# Shaping a nanobody against a mycobacterial Imm61 protein

The target is an Imm61 family immunity protein from an unclassified Mycobacterium, and its sequence here may cover just one domain. The binding site spans helices, strands and loops, with both charged and hydrophobic patches.

Target sequence: MTAAPTFSADLLQWARRAGYALTPSDSSGAAILWSDPGGETRYYTRQGDDGWLMLTRASRGGGEQFTLRASSMDVLERYLFGVFGDVIRDDEGLPILRSPWAESDVAVGYNLSPISEDGFMTLSTADSTALAVAQGKTTGLLELVPLSQYLRLNISELKDSFLSEDGAPLMSGDSYTRTSNQ

Starting binder, a 124-residue nanobody: QVQLQESGGGLVQAGGSLRLSCAASEHTSSARATGWFRQAPGKEREFVAAISMKSGNTYYADSVKGRFTISRDNAKRTQYLQMSSLKPEDTAVYYCAAQLYRPFNPPPDYWDYWGQGTQVTVSS

Backbone model:
Amino acid sequence: MTAAPTFSADLLQWARRAGYALTPSDSSGAAILWSDPGGETRYYTRQGDDGWLMLTRASRGGGEQFTLRASSMDVLERYLFGVFGDVIRDDEGLPILRSPWAESDVAVGYNLSPISEDGFMTLSTADSTALAVAQGKTTGLLELVPLSQYLRLNISELKDSFLSEDGAPLMSGDSYTRTSNQ
Amino acid sequence: QVQLQESGGGLVQAGGSLRLSCAASEHTSSARATGWFRQAPGKEREFVAAISMKSGNTYYADSVKGRFTISRDNAKRTQYLQMSSLKPEDTAVYYCAAQLYRPFNPPPDYWDYWGQGTQVTVSS
């Protein structure tokens, strides 16, 4: 069992704005971001022996459900910046940004694998370096396609996108930057 | 145990109106969004409308924009779908659903809890 991973100050401030508090480590080696004292929604992050991070989520008394494996904390935090960004927009009364979830919305510079025989999809760089893994054909798209869009921006640009009325620069009008349609 | 309870379905003539209600149990009262899906025989379940339980922001499928209105009553922990100018193509079982983690995404795989459904039938 490895030690619980450490989140950046930037992400923790963002999570707090979304109404999430941190338990830095539990008995399983997880760092936990949770939405109220009763743990109504919870995100668990654990570091594996291979250096990859595992993200699961749970609500109320329910068990943990797999969400994402990420190659680094940078990748995992980008995902969480997006998750909490959606929450912040709604809490603060800004219009909700429609998530990109079609294969054609994968950001330039990234590739998405076909679903594997055991039911996983991998997001990678153009040179085939794996960045994240999600499960299920539909669910994999729903997790990995938005992540590809978050990864193309620096953190400041990504946060600005979630705080702007129209979602720029993440959004351009009501669209995302994407690969040429094949 | 999470429960969503639909009511208000029935038979209505084309051009008519119907109001669906979705009441949440204690657990789903904390949902970030609630909404409606529908499923006609032989078709896949499709998104109809959603409302944030926090902000009140609303979202509609293109096929129902201008005809359907979703609203909420936070004191009663209930949301409503007012359906107007109904067409035979609106005939389906209508399902209430809730998301806990994110405010809105149309694909059904994002939705955590579902009601049992209520039949809406629009005769020509």
């Amino acid at each position: 069992m490895t030690a619980a991973p450490t989140f950046s100050a930037d992400l923790l401030q963002w999570a707090r704005r979304a109404g999430y508090a941190l338990t830095p480590s539990d008995s399983s080696g997880a760092a936990i971001l949770w939405s109220d004292p009763g743990g109504e929604t919870r995100y668990y992050t654990r570091q594996g022996d291979d250096g990859w991070l595992m993200l699961t989520r749970a609500s109320r008394g329910g068990g943990e459900q797999f969400t994402l494996r990420a190659s680094s904390m940078d990748v995992l935090e980008r995902y969480l910046f997006g998750v909490f960004g959606d929450v912040i927009r709604d809490d603060e009364g800004l219009p909700i940004l429609r998530s990109p979830w079609a294969e054609s919305d994968v950001a330039v510079g990234y590739n998405l694998s076909p679903i594997s025989e055991d039911g996983f999809m991998t997001l990678s760089t153009a040179d085939s370096t794996a960045l994240a893994v999600a499960q299920g054909k539909t669910t994999g798209l729903l997790e990995l396609v938005p992540l590809s869009q978050y990864l193309r921006l620096n953190i400041s640009e990504l946060k600005d996108s979630f705080l702007s009325e129209d979602g720029a620069p993440l959004m351009s009008g009501d669209s995302y930057t994407r690969t040429s349609n094949q | 145990q999470v429960q969503l309870q639909e009511s208000g379905g029935g038979l209505v003539q084309a051009g008519g109106s119907l109001r669906l209600s979705c009441a949440a149990s204690e657990h789903t009262s904390s949902a970030r969004a609630t909404g409606w899906f529908r499923q006609a025989p032989g078709k896949e379940r499709e998104f109809v409308a959603a409302i944030s339980m926090k902000s009140g922001n609303t979202y509609y499928a293109d096929s129902v924009k201008g005809r359907f209105t979703i609203s909420r009553d936070n004191a009663k922990r209930t949301q409503y779908l007012q359906m107007s100018s109904l067409k035979p193509e609106d005939t389906a079982v209508y399902y209430c659903a809730a998301q806990l983690y994110r405010p809105f995404n149309p694909p059904p795989d994002y939705w955590d809890y579902w009601g049992q459904g209520t039949q809406v039938t629009v005769s020509s």

Numbering runs sequentially along each chain, without an antibody numbering scheme. All structures and effects on binding are computed, and none has been tested experimentally.

The nanobody's CDR1 and CDR2 loops face the target's acidic D90 and D91, while CDR3 stretches from the strands carrying T41 and R57 to the helix carrying L142. Each trial modifies the reference, meaning the best design so far. Substitutions always refer to the binder.

## Trial 1: S30T

S30, in CDR1, rests against the target's E40. With threonine there, the modelled interface is about as good as before, and the reference stays. T30 only grazes the target's E40 and R60, so the extra methyl group seems to find little to do.

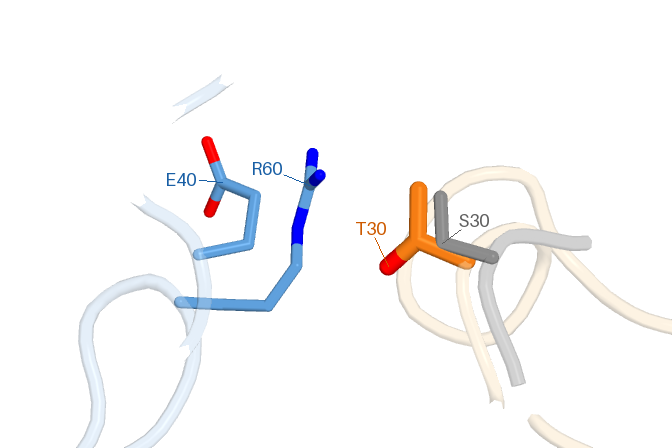
S30T near the target's E40 and R60, with the old side chain gray, the new one orange and target residues blue. Only one of the repeated predictions is pictured each time, with dashes for its possible hydrogen bonds; the text follows the consensus of the predictions, so the two can differ.

## Trial 2: R32W, P107D, Y110F

R32 in CDR1 forms salt bridges with the target's D90 and D91 and touches V87. In CDR3, P107 lies against the target's W101 and L142, and Y110 against L142.

The modelled interface deteriorates sharply. The pose shifts, W32 keeps only the V87 contact, D107 brushes W101, and F110 meets W101 and L142. Removing a positive charge from beside two aspartates is a plausible cause, though the substitutions cannot be separated.

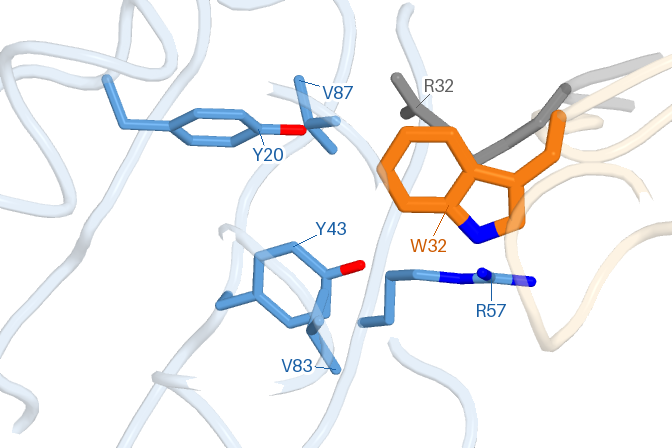
R32W with the target's Y43, V83 and V87, the old binder overlaid on the new pose.

## Trial 3: P107N

This time the proline beside the target's W101 and L142 is replaced alone. The modelled interaction gets stronger, and P107N joins the reference.

N107 keeps the L142 contact and hydrogen-bonds to the target's T139, something a proline side chain cannot do. The binder's F104 and P106 now cover W101. The new bond and the repacked loop probably both help.

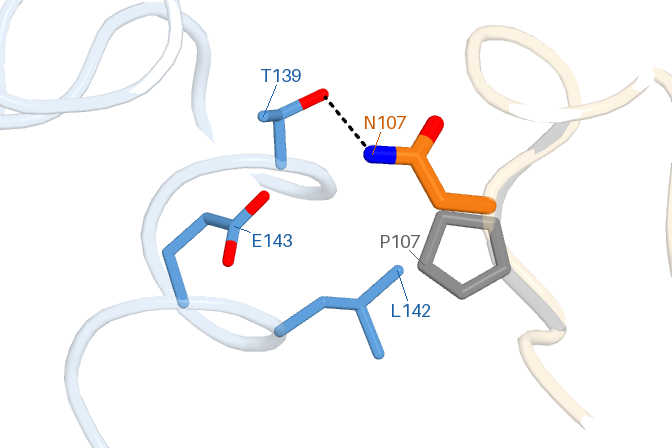
P107N with the target's T139, L142 and E143, the old binder overlaid on the new pose.

## Trial 4: N57F, R102Y, F104A

N57 in CDR2 hydrogen-bonds to the backbone of the target's L94. In CDR3, R102 pairs with the target's D86 and touches V83, while F104 covers I96 and W101.

The result is essentially a tie, so the reference is kept. F57 lies along the target's G93 to P95, Y102 hydrogen-bonds to D86 and contacts V83 and V87, and A104 just reaches I96. New packing may offset what is lost.

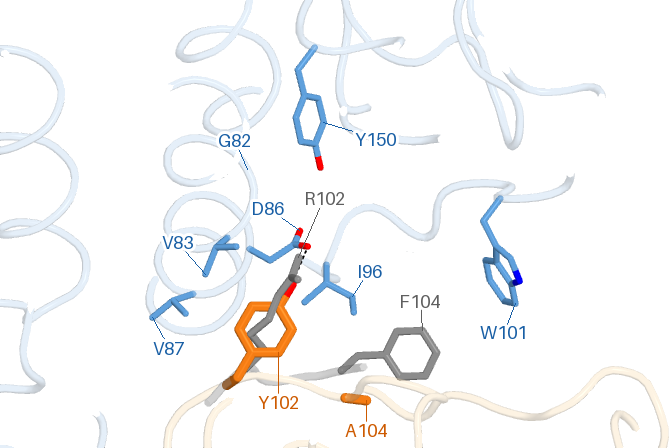
R102Y and F104A with the target's V83, D86, V87, I96 and W101.

## Trial 5: Y101F, R102L, N105S

Y101 in CDR3 sits against the target's T41, Y43 and R57 and hydrogen-bonds to the backbone of A58 and S59. R102 pairs with the target's D86, and N105 has no lasting contact.

This variant is inferior by the score. F101 keeps similar packing without the hydrogen bonds, L102 meets the target's D86, V87 and D90, and S105 skims L142. Giving up polar contacts at both 101 and 102 may be costly in this setting, but neither change is isolated.

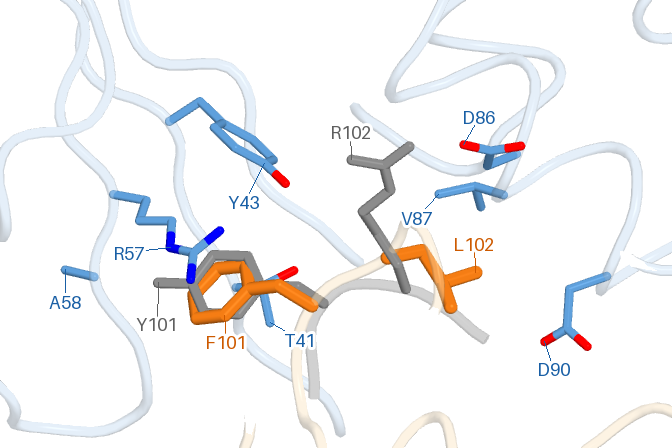
Y101F and R102L with the target's T41, Y43, R57, D86 and V87.

## Trial 6: S52Q, P106S, Y113F

S52 in CDR2 hydrogen-bonds to the target's D90. In CDR3, P106 contacts the target's W101 and L142, and Y113 lies against R60 and hydrogen-bonds to it.

The modelled interaction gets much weaker. In a shifted pose, Q52 touches D90 and I96 without the hydrogen bond, S106 has no stable contact, and F113 hardly reaches R60. Losses in three separate patches probably add up.

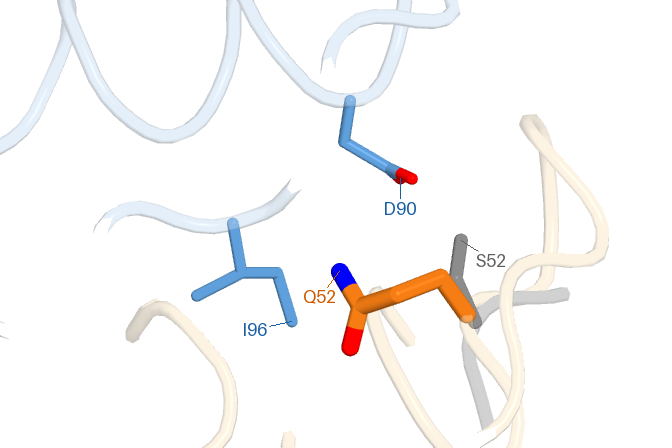
S52Q beside the target's D90 and I96.

## Trial 7: K54I, P103V, Y110A

K54 in CDR2 makes a salt bridge with the target's D91, and P103 in CDR3 sits on D86, V87 and D90. In this reference, Y110 contacts the target's R57 and hydrogen-bonds to Y79 and E143.

The variant is far inferior by the score. I54 cannot pair with D91, V103 retains only D90, and A110 scarcely touches R57. Besides these losses, replacing proline may loosen the loop.

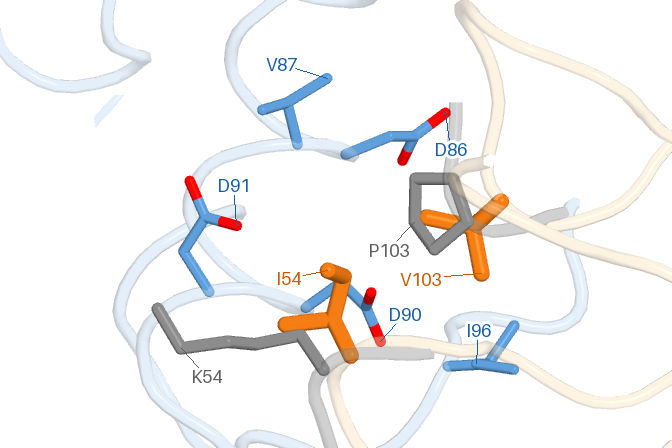
P103V and K54I with the target's D86, V87, D90, D91 and I96.

## Trial 8: S30A, S55L, Y113H

All three original side chains carry hydroxyl groups. S30 and Y113 hydrogen-bond to the target's R60, and S55, in CDR2, to D90.

The modelled interface deteriorates. The pose moves, leaving A30 against the target's G39, L55 loosely beside D90 to G93, and H113 without a regular partner. The missing hydrogen bonds are the likely cost.

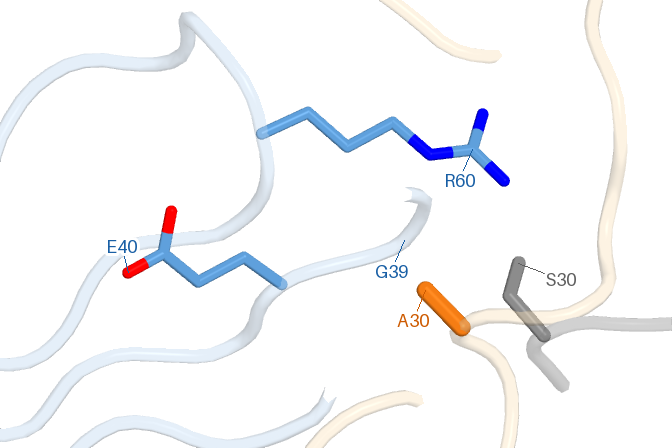
S30A near the target's G39, E40 and R60.

## Trial 9: S55V, L100I, Y113E

S55 bonds to the target's D90, L100 in CDR3 rests on T41 and R60, and Y113 also holds R60.

The modelled interaction gets weaker. E113 forms a salt bridge with R60, but the pose shifts and V55 and I100 make only glancing contacts. As in trial 8, the binder's N57 loses its bond to the target's L94, suggesting that a hydrophobic side chain at 55 unsettles CDR2.

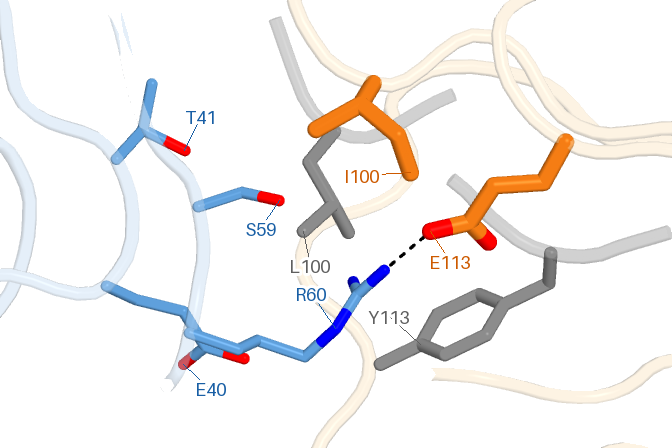
L100I and Y113E with the target's T41, S59 and R60.

## Trial 10: N57T, P103V, Y110L

N57 bonds to the target's L94 backbone, P103 sits on the D86 to D90 stretch, and Y110 engages R57, Y79 and E143.

Here the modelled interface deteriorates badly. T57 touches the target's I96 instead, V103 again keeps only D90, and L110 grazes T139 and L142. Both P103V variants fare poorly, but both also remove polar contacts at 110, so the blame is uncertain.

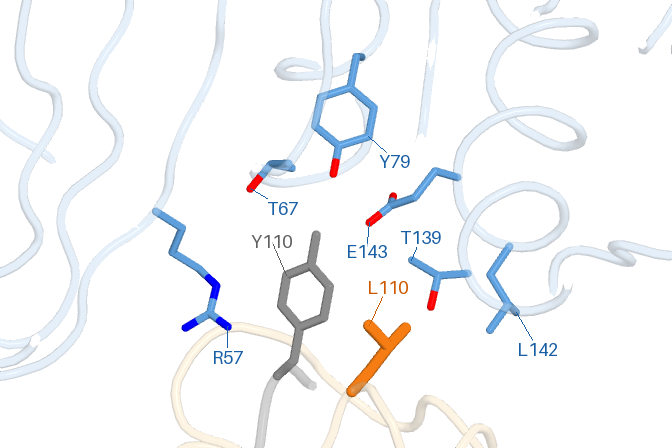
Y110L among the target's R57, Y79, T139, L142 and E143.

## Trial 11: K54R, Y101W, F104Y

K54 pairs with the target's D91, Y101 packs and hydrogen-bonds along the strands, and F104 covers I96 and W101.

Together these substitutions are inferior by the score. R54 preserves the salt bridge, the tryptophan at 101 still contacts the target's T41 and R57 to S59, and Y104 keeps I96. The pose shifts, however, and the binder's P106 and residue 104 both leave the target's W101. The added bulk may be hard to fit all at once.

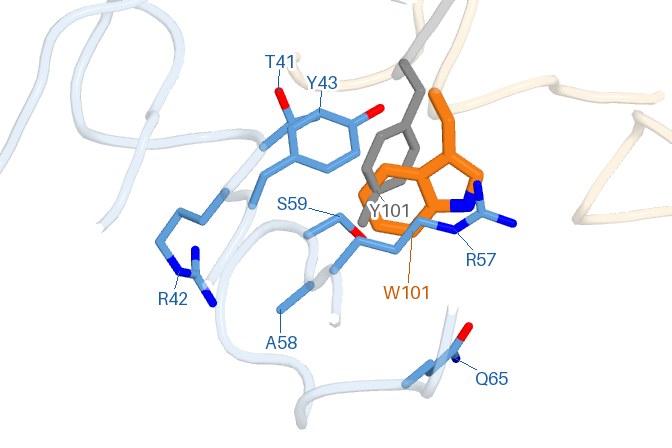
Y101W against the target's T41, Y43, R57, A58 and S59.

## Trial 12: R32S, N57V, Y59F

R32 pairs with the target's D90 and D91, N57 bonds to the L94 backbone, and Y59 in CDR2 lightly touches I96.

The variant is far inferior by the score, and its position on the target is too uncertain to read contacts from. This fits the idea from trial 2 that R32 anchors the binder, although the CDR2 changes could contribute.

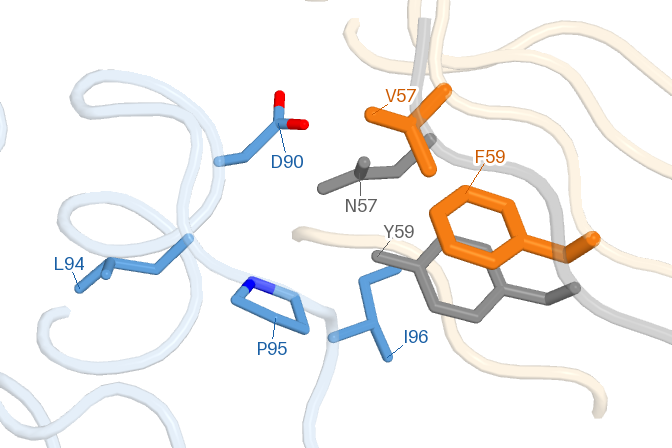
N57V and Y59F with the target's D90, L94, P95 and I96.

## Trial 13: A31I, Y101F, Y110D

A31 in CDR1 has no consistent target contact. Y101 bonds to the backbone of the target's A58 and S59, and Y110 touches R57 and bonds to Y79 and E143.

The modelled interface improves, and all three substitutions enter the reference. I31 remains unengaged, and F101 keeps the ring packing. D110 forms a salt bridge with the target's R57, though it also lies near the like-charged E143. The binder's R102 now pairs with E143 while sitting close to R57. This network of charges may explain the gain, and the hydroxyl at 101 appears dispensable here.

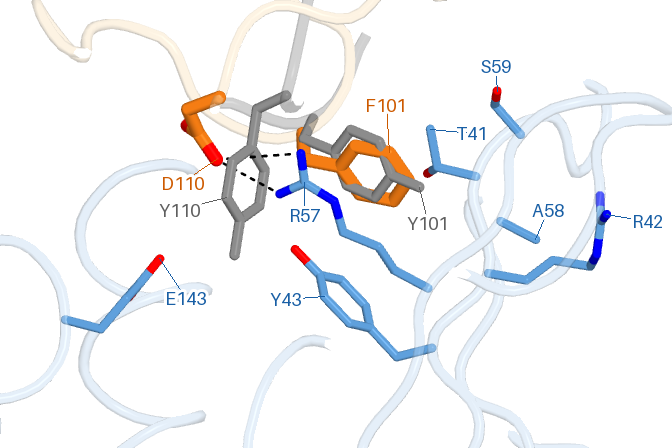
Y101F and Y110D with the target's T41, Y43, R57, S59 and E143.

## Trial 14: F101W, N107G, D110Y

F101 lies on the target's strands, N107 bonds to T139 and touches T138 and L142, and D110 pairs with R57.

The modelled interaction is little changed, and the reference stays. Tryptophan covers the same residues as F101, G107 only brushes L142, and Y110 regains its bonds to Y79 and E143. The binder's R32 also recovers a salt bridge to D90 that it lost in trial 13, so gains and losses may cancel.

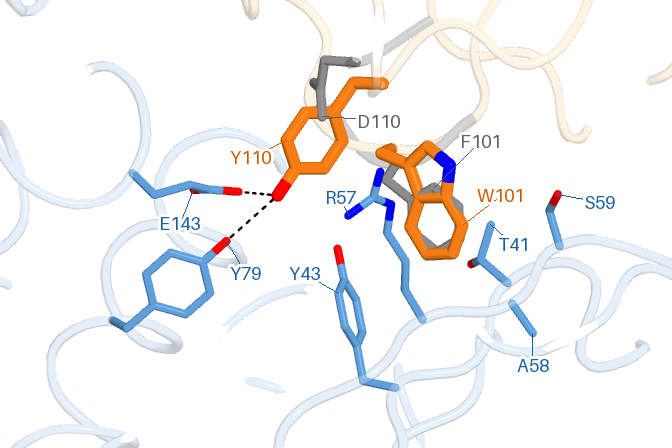
F101W and D110Y with the target's Y43, R57, Y79 and E143.

## Trial 15: M53L, R102L, F104G

M53 in CDR2 makes no persistent target contact. R102 binds the target's Y79 and E143 but lies near the positive R57, and F104 rests on I96.

The modelled interaction gets stronger, making this the new reference. L53 stays out of contact, L102 lightly touches the target's Y43, R57, V83 and V87, and G104 grazes I96. Elsewhere, R32 regains D90, N57 adds a bond to the target's G93 backbone, and framework residue E44 bonds to T138. Relieving repulsion and freeing the loop may let the binder settle. R102L was also part of the weaker trial 5 variant, so any benefit seems to depend on context.

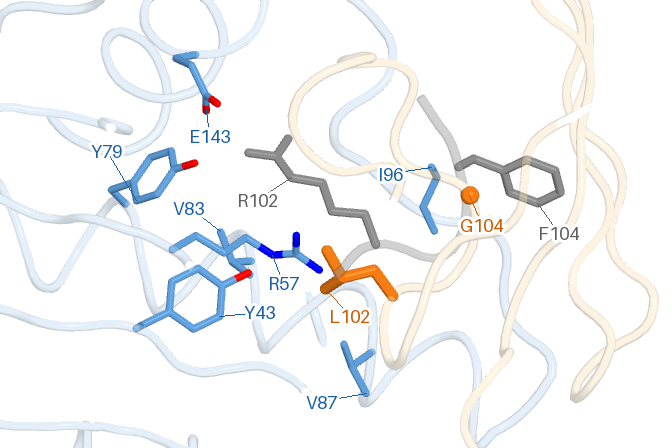
R102L and F104G with the target's Y43, R57, V83, V87 and I96.

## Trial 16: N57F, F101L, N107H

N57 bonds to the backbone of the target's G93 and L94, F101 now contacts S35, E40 and T41, and N107 touches L142 and bonds to E143.

The modelled interface deteriorates greatly. The binder takes a different pose, with F57 against the target's W101 and T138, L101 against R57 and S59, and H107 disengaged. N57F was tolerated in trial 4, so the trouble may lie in altering several anchors together.

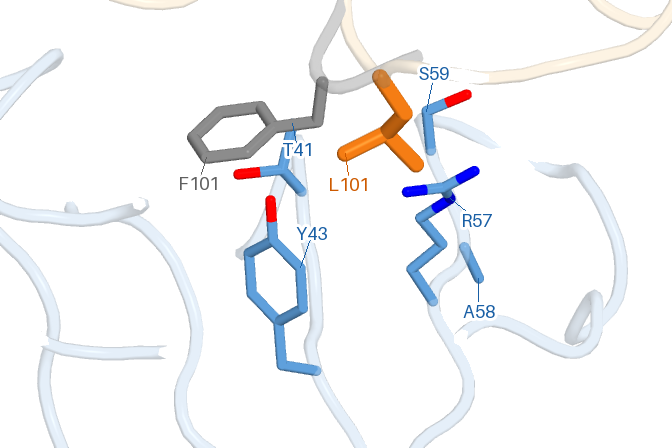
F101L with the target's T41, Y43, R57 and S59, the old binder overlaid on the new pose.

## Trial 17: S55M

S55 sits against the target's D90 and hydrogen-bonds to it. Methionine here is far inferior by the score, and no reliable pose emerges. This single substitution supports what leucine and valine suggested: the position probably needs a small side chain that can bond to the aspartate.

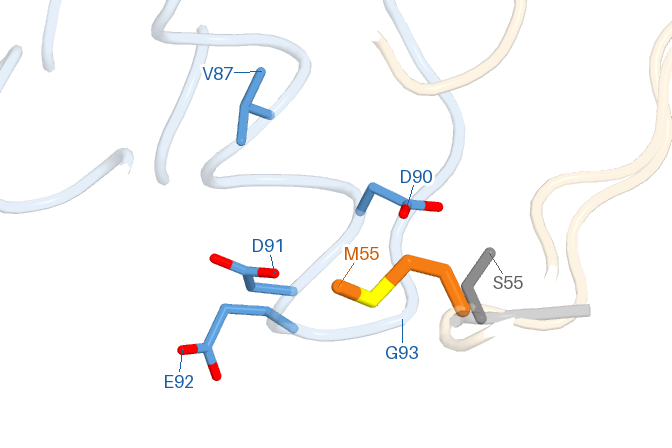
S55M near the target's D90, D91 and G93, the variant overlaid on the earlier design's pose.

## Trial 18: L102P

L102 makes only light contact with the target's Y43, R57, V83 and V87. With proline, the modelled interaction gets much weaker.

P102 contacts D86 and V87, but the binder's N57 and Y59 lose bonds to the backbone of the target's G93 and I96. The contacts only partly explain so large a drop. A second proline next to P103 may constrain CDR3 awkwardly.

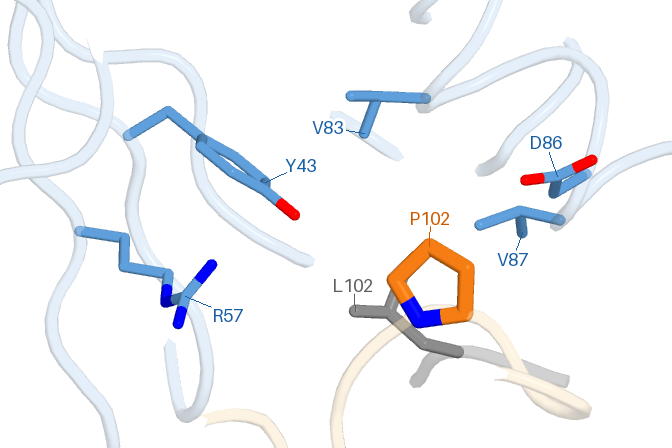
L102P with the target's Y43, R57, V83, D86 and V87.

## The final design

The best design comes from trial 15 and carries A31I, M53L, Y101F, R102L, F104G, P107N and Y110D. It is far superior to the start by the score, and its interface is predicted with confidence.

Final sequence: QVQLQESGGGLVQAGGSLRLSCAASEHTSSIRATGWFRQAPGKEREFVAAISLKSGNTYYADSVKGRFTISRDNAKRTQYLQMSSLKPEDTAVYYCAAQLFLPGNPNPDDWDYWGQGTQVTVSS

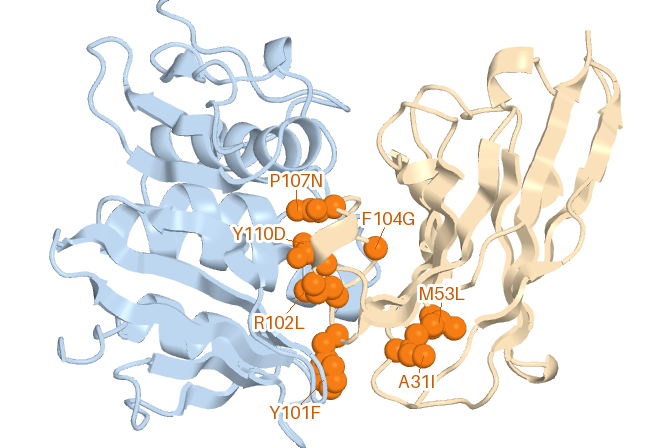
The final complex, with the target pale blue, the binder pale orange and side chains that differ from the start as orange spheres.

## What this target wants from a binder

The predictions favor surrounding the target's D90 and D91 with positive charges at binder positions 32 and 54 and small hydroxyl side chains at 52 and 55. Next to these, N57 and Y59 bond to the backbone of the target's G93 to I96 loop.

In CDR3, they favor an aromatic ring at 101 near the target's T41, proline at 103 against the D86 to D90 helix, and asparagine at 107 beside L142. L100 and Y113 cover the target's R60. Aspartate or tyrosine suits position 110, and in the final model it is the binder's D112 that pairs with the target's R57. Position 104 can be small, while the best choice at 102 depends on its surroundings.

The models argue most directly against hydrophobic side chains at 55 and proline at 102. Replacing R32, P103 or Y113 also looks risky, although that evidence comes only from combined substitutions.